# Minibinder design against a putative manganese-dependent inorganic pyrophosphatase

The target is a putative manganese-dependent inorganic pyrophosphatase from Ruegeria, and the sequence used here may be one domain of the protein. Its binding site combines an exposed strand with neighboring loops and one face of a helix.

Target sequence: MRVSDYMTRTVVSLTRDTEILRALHLMHEHDISNAPVVDEEGTLIGILSDRDCIRGVIQGTYHSEFAGLVSDFMSGEVETVGPDDGLIEATRRLMDLPHRLYPVVAGGDLVGVISRRDIISALTEKWQWSS

Starting minibinder, 63 residues: MDYSISTYEGDKRYVAEVDKDDMIYLYVSGKDDTETKPIEASDKEARKNVSKILREFIKLVKR

Predicted complex (target, then binder):
């Protein structure tokens, strides 16, 4: 079982200059609670949660329609996994970390994301296997 | 760029980048392939369904 066998391959990514309210709308539209942040070359530079977005919106000033940028609220320290990593080994690493979504990176490129939901789906599928 | 949606398939990354004016730029990027020239979607493209536009682009490129 490899990460690439169960990862989500369609990824919504933000930039550091994305407005925080727009990031929140995008997360709502795509039903996601976390999104990776990439630079102009597609390099992973951070991760943003819906909680980070809500914090930004609430902390925005009354006289500004501008609640801040993704870069103002994102986490810059991001643990990643590779697509060829063993799923169980990657899961052990991810269980002790604070985030619910982990970017999958190959050769510097963001190729997917893996979540606890993806891992649960993989384990549930394997556990039900009997034929 | 404001955000992007990408799908990784067959060692290629299919990307829809959206700028602040909701213009959509479509391209393919590979592991060793230097791709590529973005294809600008016209203003008449429906901005509301970037994921659908990306899926249609993938179908077109694979033909």
């Amino acid at each position: 079982m490899r990460v690439s066998d169960y990862m989500t391959r369609t990824v919504v990514s933000l930039t550091r200059d994305t407005e925080i309210l727009r990031a929140l709308h995008l997360m709502h539209e795509h039903d996601i609670s976390n999104a990776p942040v990439v630079d102009e070359e597609g390099t992973l530079i951070g991760i943003l949660s819906d909680r980070d977005c809500i914090r930004g919106v609430i902390q925005g000033t009354y006289h500004s329609e501008f609640a801040g940028l993704v870069s103002d609220f994102m986490s810059g320290e991001v643990e990643t996994v590779g697509p060829d990593d063993g799923l169980i080994e990657a899961t052990r690493r991810l269980m002790d970390l604070p985030h619910r979504l982990y970017p999958v990176v190959a050769g510097g490129d963001l190729v997917g994301v893996i979540s606890r939901r993806d891992i649960i789906s993989a384990l549930t599928e394997k556990w039900q296997w009997s034929s | 760029m404001d955000y992007s949606i990408s799908t990784y398939e067959g060692d290629k990354r299919y990307v829809a980048e959206v700028d602040k004016d909701d213009m959509i730029y479509l391209y393919v990027s590979g592991k060793d392939d230097t791709e590529t020239k973005p294809i600008e979607a016209s203003d008449k493209e429906a901005r509301k369904n970037v994921s659908k536009i990306l899926r249609e682009f993938i179908k077109l490129v694979k033909r």

The binder's first strand lies alongside the target's, with backbone hydrogen bonds from binder S4, S6 and Y8 to target S13, V11 and R9, respectively. Binder Y3 rests against target L14 and L26, binder I5 against target V12, and binder Y8 against target V111. Salt bridges link binder D2 and D22 to target R22, and binder R13 to target D109.

All structures and binding effects described here are computed, and it would take experiments to confirm them. Each design is made from, and compared with, the baseline, meaning the best design up to that point.

## 1. D2L/Y3W

If D2L/Y3W is introduced, the predicted verdict for binding is a large impairment. In the baseline, binder D2 has a salt bridge to target R22 and a backbone hydrogen bond with target T18, while binder Y3 meets target L14 and L26. The new design cannot be placed reliably on the target. Leucine removes a charge and tryptophan adds bulk, and either could be responsible.

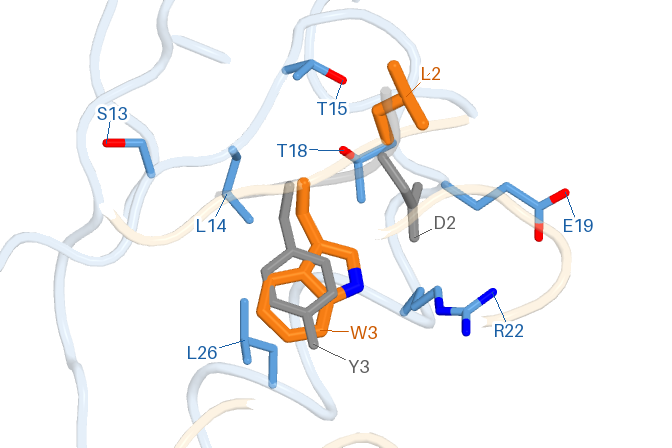
D2L/Y3W, with old side chains in gray, new ones in orange, and target residues including L14, T18, R22 and L26 in blue. Throughout, dashed lines are the polar contacts of just the one model drawn; the text follows the consensus of the predictions, so the two can differ.

## 2. S6E/R13K

S6E/R13K seems, in the prediction, to hurt binding badly. Binder S6 originally pairs with the backbone of target V11, and binder R13 forms a salt bridge with target D109. After the changes, no dependable binding arrangement emerges. Lysine keeps the positive charge with a shorter reach, and glutamate puts a negative charge on the pairing strand, but their effects cannot be separated.

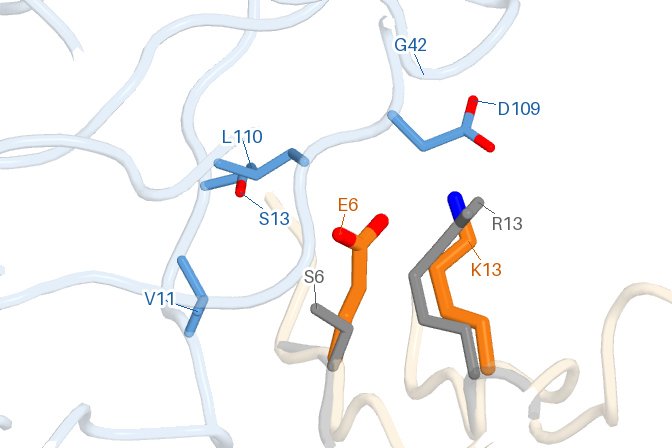
S6E/R13K near target V11, S13, D109 and L110.

## 3. Y3W

The modelled outcome of Y3W alone is a greatly destabilized complex. Binder Y3 lies against target L14 and L26, whereas with tryptophan the position of the whole binder becomes uncertain. An aromatic ring generally suits a leucine surface, so the larger ring may simply be hard to accommodate in this particular sequence. This change would be enough to account for design 1, although it does not show that D2L is harmless.

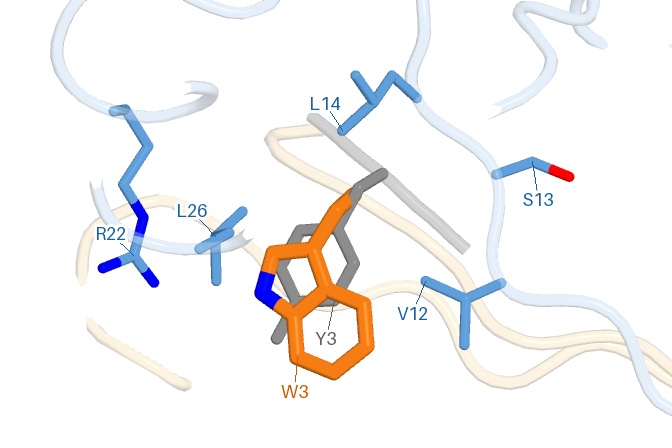
Y3W beside target V12, L14, R22 and L26.

## 4. M1Y/D22Y

If M1Y/D22Y is introduced, binding is expected to be severely impaired. Binder M1 touches target T15 and shares a backbone hydrogen bond with it, and binder D22 pairs with the charge of target R22. The design with both tyrosines has no trustworthy bound structure. Loss of the acid is a plausible cause, though the bulky ring at the binder's N-terminus may also contribute.

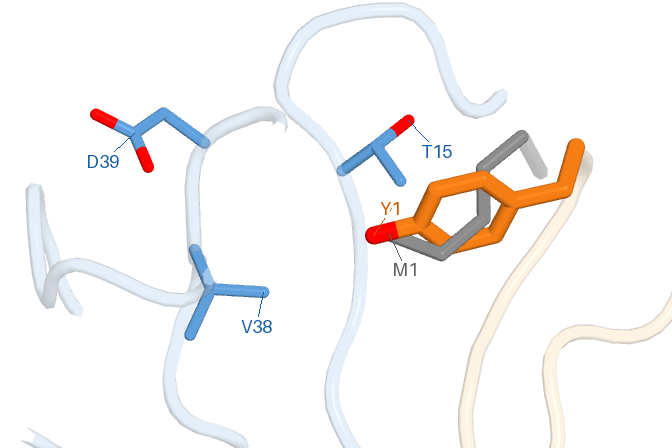
M1Y with target T15, V38 and D39.

## 5. Y3K/Y8H

Y3K/Y8H appears to do great harm to predicted binding. In the baseline, binder Y3 covers target L14 and L26, while binder Y8 meets target V111 and pairs with the backbone of target R9. The changed binder finds no convincing placement. A charged lysine and a smaller, polar histidine probably suit these nonpolar surfaces less well, but neither is tested alone.

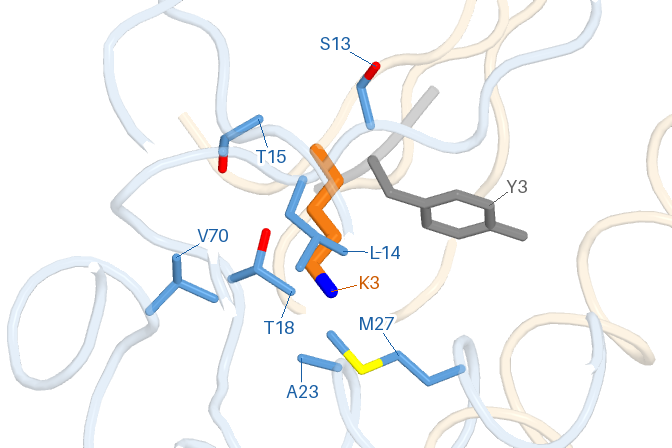
Y3K laid onto the earlier design's pose, with target residues including L14, T18, A23 and M27.

## 6. S4A

The computed outcome of S4A is strong destabilization of the complex. Binder S4 pairs with target S13 through the backbone, and with alanine the binding mode is no longer well defined. Alanine can make the same backbone hydrogen bond, so the contacts do not explain the result.

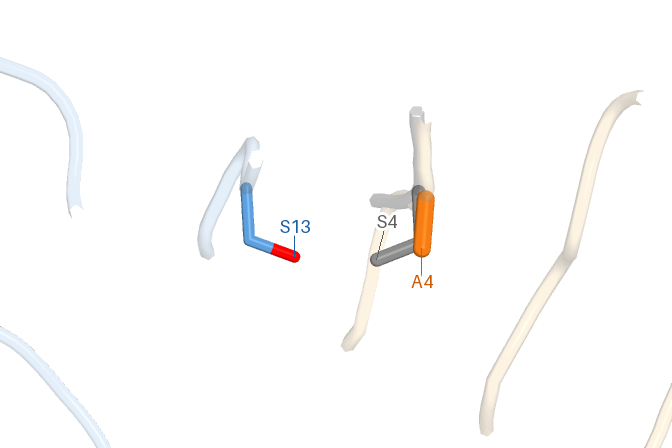
S4A opposite target S13.

## 7. D2H

If D2H is introduced, the prediction is impaired binding, though less severely than in the preceding designs. Binder D2 engages target T18 through a backbone hydrogen bond and target R22 through a salt bridge, and the histidine design cannot be positioned with confidence. A mostly neutral histidine is a poor substitute for an acid beside arginine, which suggests that the charge pair matters.

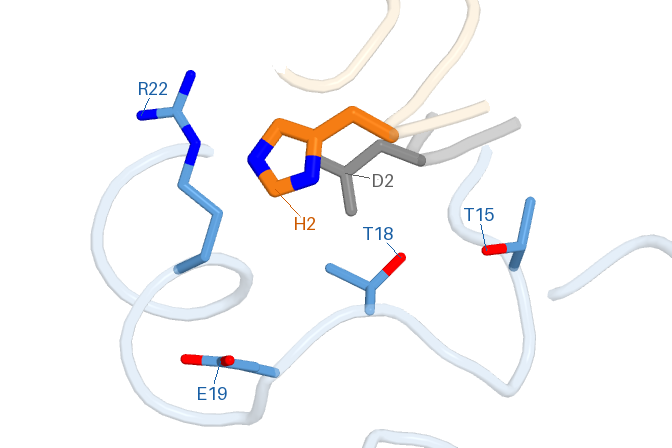
D2H among target T15, T18, E19 and R22.

## 8. Y3F/K20V

Y3F/K20V seems to hurt modelled binding. Binder Y3 sits on target L14 and L26, while binder K20, in a loop, only grazes target D17. The new complex is too uncertain for its contacts to be read. Phenylalanine keeps the ring, so the cost may come from the missing hydroxyl or from replacing a flexible, charged loop residue with valine. The starting design remains the baseline.

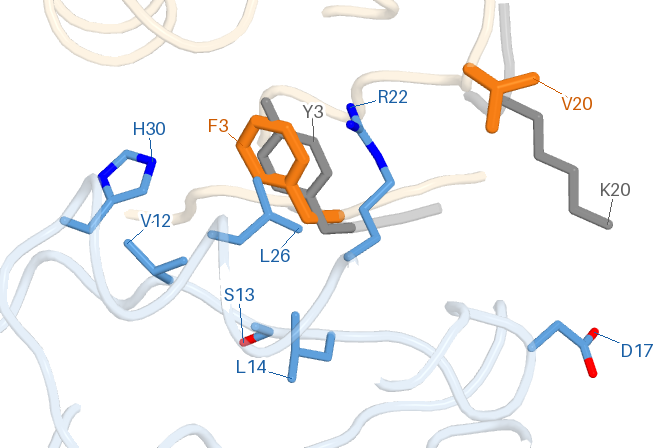
Y3F/K20V with target residues including L14, D17, L26 and H30.

## 9. R13L

The predicted outcome of R13L is a more stable complex. On the binder's second strand, R13 gives up its salt bridge to target D109, and the leucine makes only light contact with target L110 and V111. A compact nonpolar side chain may suit this partly hydrophobic patch better, and an exposed salt bridge often contributes little because water competes for both charges. Such slight contacts do not fully explain the gain. R13L is carried into the baseline.

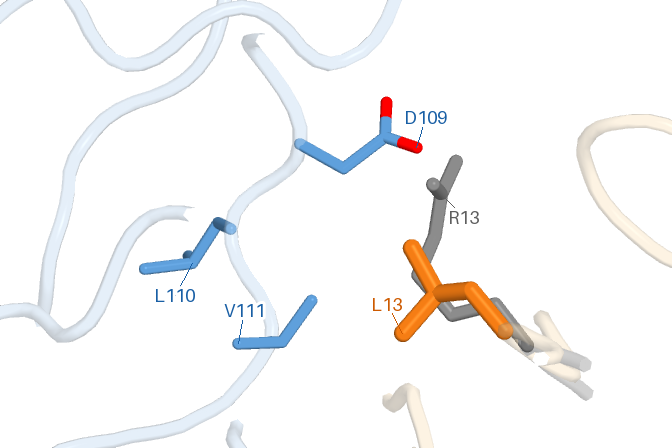
R13L next to target D109, L110 and V111.

## 10. S29P

If S29P is introduced, the computed verdict is essentially no change in binding. Binder S29, in a loop, brushes target D109, and proline makes no lasting contact with the target. Elsewhere, binder Y8 gains packing against target R9. The loop apparently tolerates a rigid residue, perhaps because serine contributes so little. The change is not kept.

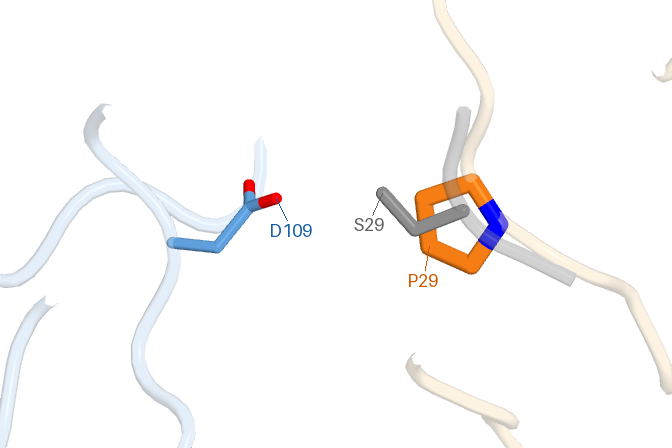
S29P and target D109.

## 11. I5A/D22R

I5A/D22R seems to weaken predicted binding sharply. Binder I5 fits against target V12, whereas alanine hardly reaches target V11 and V12. On the binder's third strand, D22 loses its salt bridge to target R22, and the arginine replacing it finds no steady partner on the target. Both lost hydrophobic packing and charge reversal are plausible causes, and the baseline keeps I5 and D22.

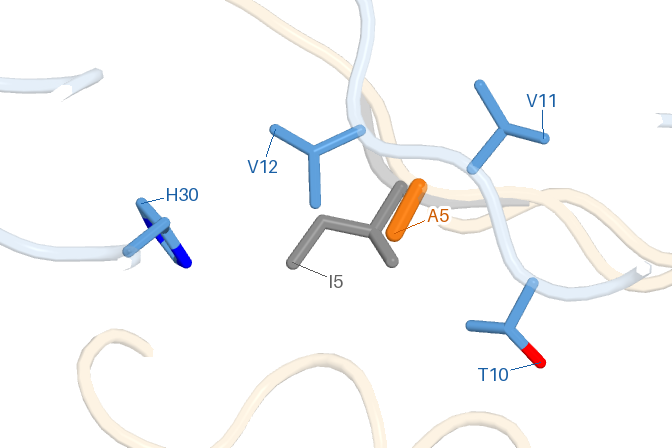
I5A with target T10, V11, V12 and H30.

## 12. L13M/R47N

The modelled outcome of L13M/R47N is a complex of about the same stability. Methionine at binder position 13 settles against target V111, which leucine only skims. In the binder's helix, R47 trades marginal contact with target E29 and H30 for an asparagine hydrogen bond to target R22. Meanwhile, binder Y8 loses its packing against target M7. The gains and the loss may cancel, and neither change is carried forward.

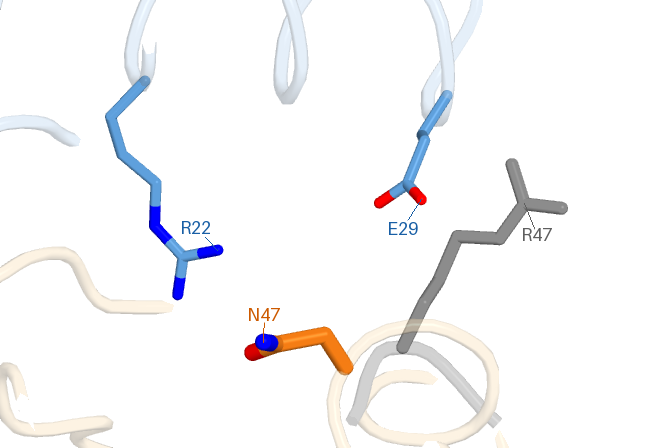
R47N near target R22 and E29, with the old binder laid onto the new pose.

## 13. T7I/S29K

If T7I/S29K is introduced, binding is predicted to improve. On the binder's first strand, the hydrogen bond from T7 to target T10 gives way to isoleucine packing against the same residue. In the loop, binder K29 reaches much farther than serine: it lies along target D109, forms a salt bridge with it, and hydrogen bonds to the backbone of target E41.

Isoleucine retains the branched shape that favors strands, and lysine gives target D109 the positive partner it has lacked since R13L. Either may account for the gain, and both join the baseline.

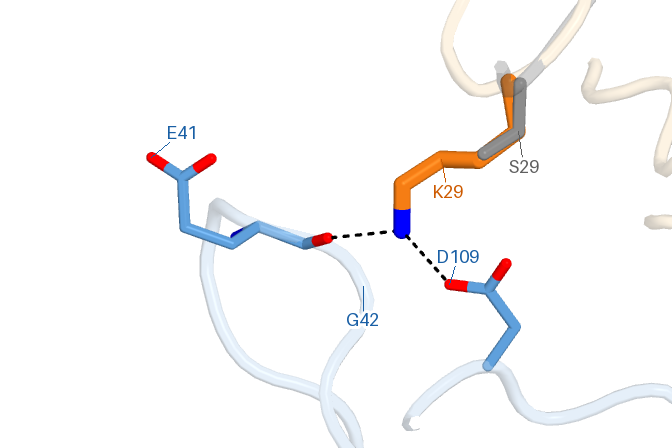
S29K beside target E41, G42 and D109.

## 14. Y3W/S6T

Y3W/S6T seems to help binding in the prediction. In the current baseline, binder Y3 packs only against target L26, while tryptophan spans target L14, L26 and H30. Binder T6 preserves the backbone pairing with target V11. The binder's helix also gains contacts, with K44 against target E29 and a backbone hydrogen bond between R47 and target H30, although binder M1 loses its hydrogen bond to target T15.

Y3W alone is strongly unfavorable in design 3, so its effect evidently depends on the surrounding sequence. Threonine's preference for strands, or the changes already adopted, may hold the binder in a position that accommodates the larger ring. Both changes enter the baseline, with the credit belonging to the pair.

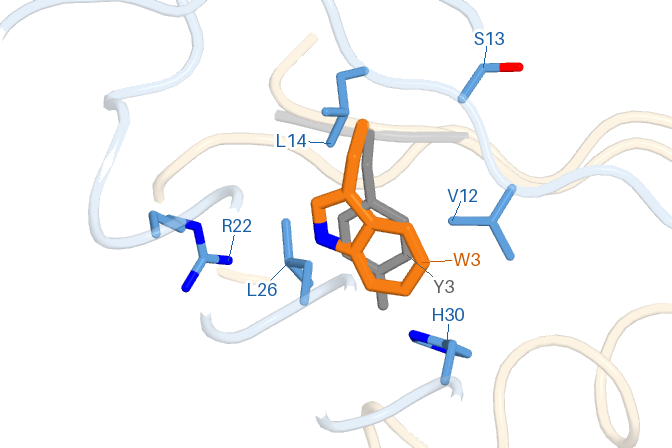
Y3W with target residues including L14, R22, L26 and H30.

## 15. S4A/K48R

The computed outcome of S4A/K48R is little or no shift in the stability of the complex. Binder A4 keeps the backbone hydrogen bond to target S13. In the binder's helix, R48 packs against target E29 as lysine does and adds a hydrogen bond to its backbone. The contrast with design 6 suggests that the interface now tolerates alanine, though compensation by K48R is also possible. The baseline is unchanged.

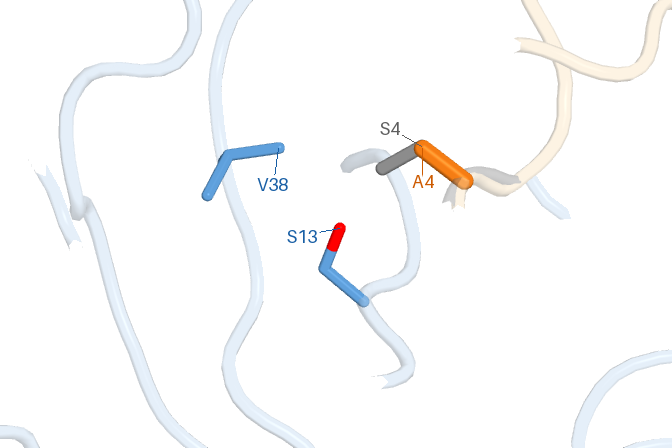
S4A near target S13 and V38.

## 16. T6G

If T6G is introduced, the expected result is a large impairment of binding. Binder T6 pairs with target V11 in the middle of the strand interface, and the glycine design has no reliable bound arrangement. Glycine has the same backbone bonding groups as serine and threonine but is much more flexible, so it probably makes the strand harder to hold in shape. T6 stays.

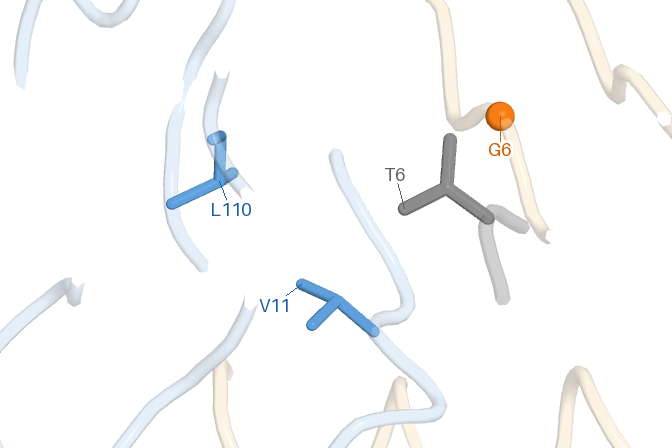
T6G laid onto the earlier design's pose, with target V11 and L110.

## 17. M1H/D2E

M1H/D2E appears to damage computed binding severely. Binder M1 rests on target T15, and binder D2 contacts target T18 and R22, but with both replaced the binder's placement is unresolved. Glutamate keeps the negative charge, so that charge alone is not enough to preserve the interface. Its extra length may spoil the geometry, or histidine may be a poor replacement for methionine. Neither is kept.

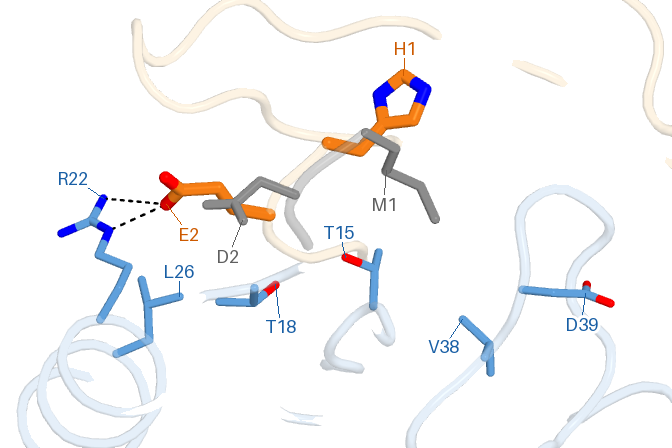
M1H/D2E with target residues including T15, T18 and R22.

## 18. S4A/K62R

The predicted outcome of S4A/K62R is a complex about as stable as the baseline. Binder A4 again maintains backbone pairing with target S13, and position 62 in the binder's helix has no persistent target contact as either lysine or arginine. This supports the inference that the hydroxyl of binder S4 is dispensable in this background. Neither change is adopted.

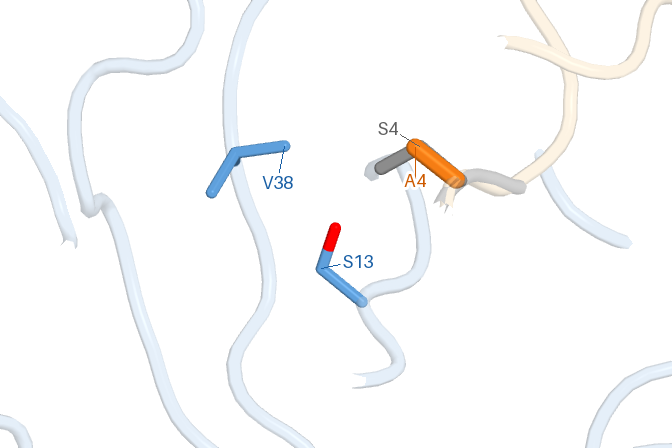
S4A alongside target S13 and V38.

## The final design and what the target favors

The best design overall is design 14, which carries Y3W/S6T/T7I/R13L/S29K. It is predicted to bind far better than the start, and its interface is modelled with confidence.

Final sequence: MDWSITIYEGDKLYVAEVDKDDMIYLYVKGKDDTETKPIEASDKEARKNVSKILREFIKLVKR

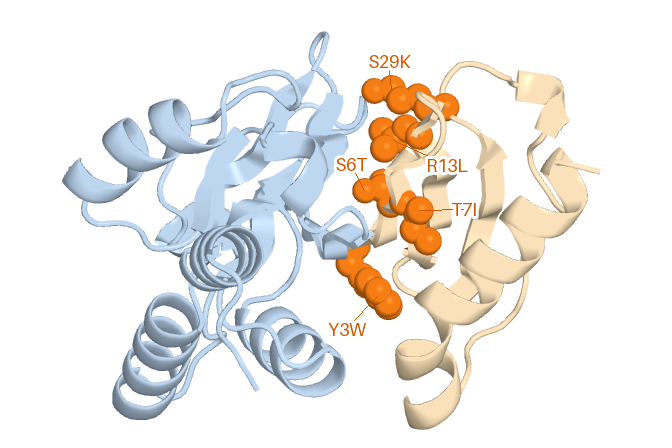
The whole final complex, with the target in pale blue, the binder in pale orange, and side chains that differ from the start as orange spheres.

The predictions favor a binder built around a well-ordered strand, with positions 4, 6 and 8 pairing to the backbone of target S13, V11 and R9. Serine or threonine serves at binder position 6, and serine is the safer choice at 4, where alanine is tolerated only in the later background. The strand's other side chains supply packing: binder W3 on target L14, L26 and H30, binder I5 on target V12, binder I7 on target T10, and binder Y8 on target M7 and V111. Tryptophan is favored only in the company of S6T and the earlier gains.

Around that strand, the favored design keeps binder M1 against target T15 and aspartates at binder positions 2 and 22 facing target R22. Near target D109 and V111, it has a nonpolar residue at binder position 13 and a lysine at binder position 29 to supply the charge. Binder K44, R47 and K48 add helix contacts around target E29, and the substitutions tried at 47 and 48 appear tolerated.

The predictions argue against glycine in the middle of the pairing strand and against losing the aspartate at binder position 2. With less certainty, because the changes come in pairs, they also disfavor shrinking binder I5, replacing binder M1 or D22, and placing a charge at binder position 3 or 6.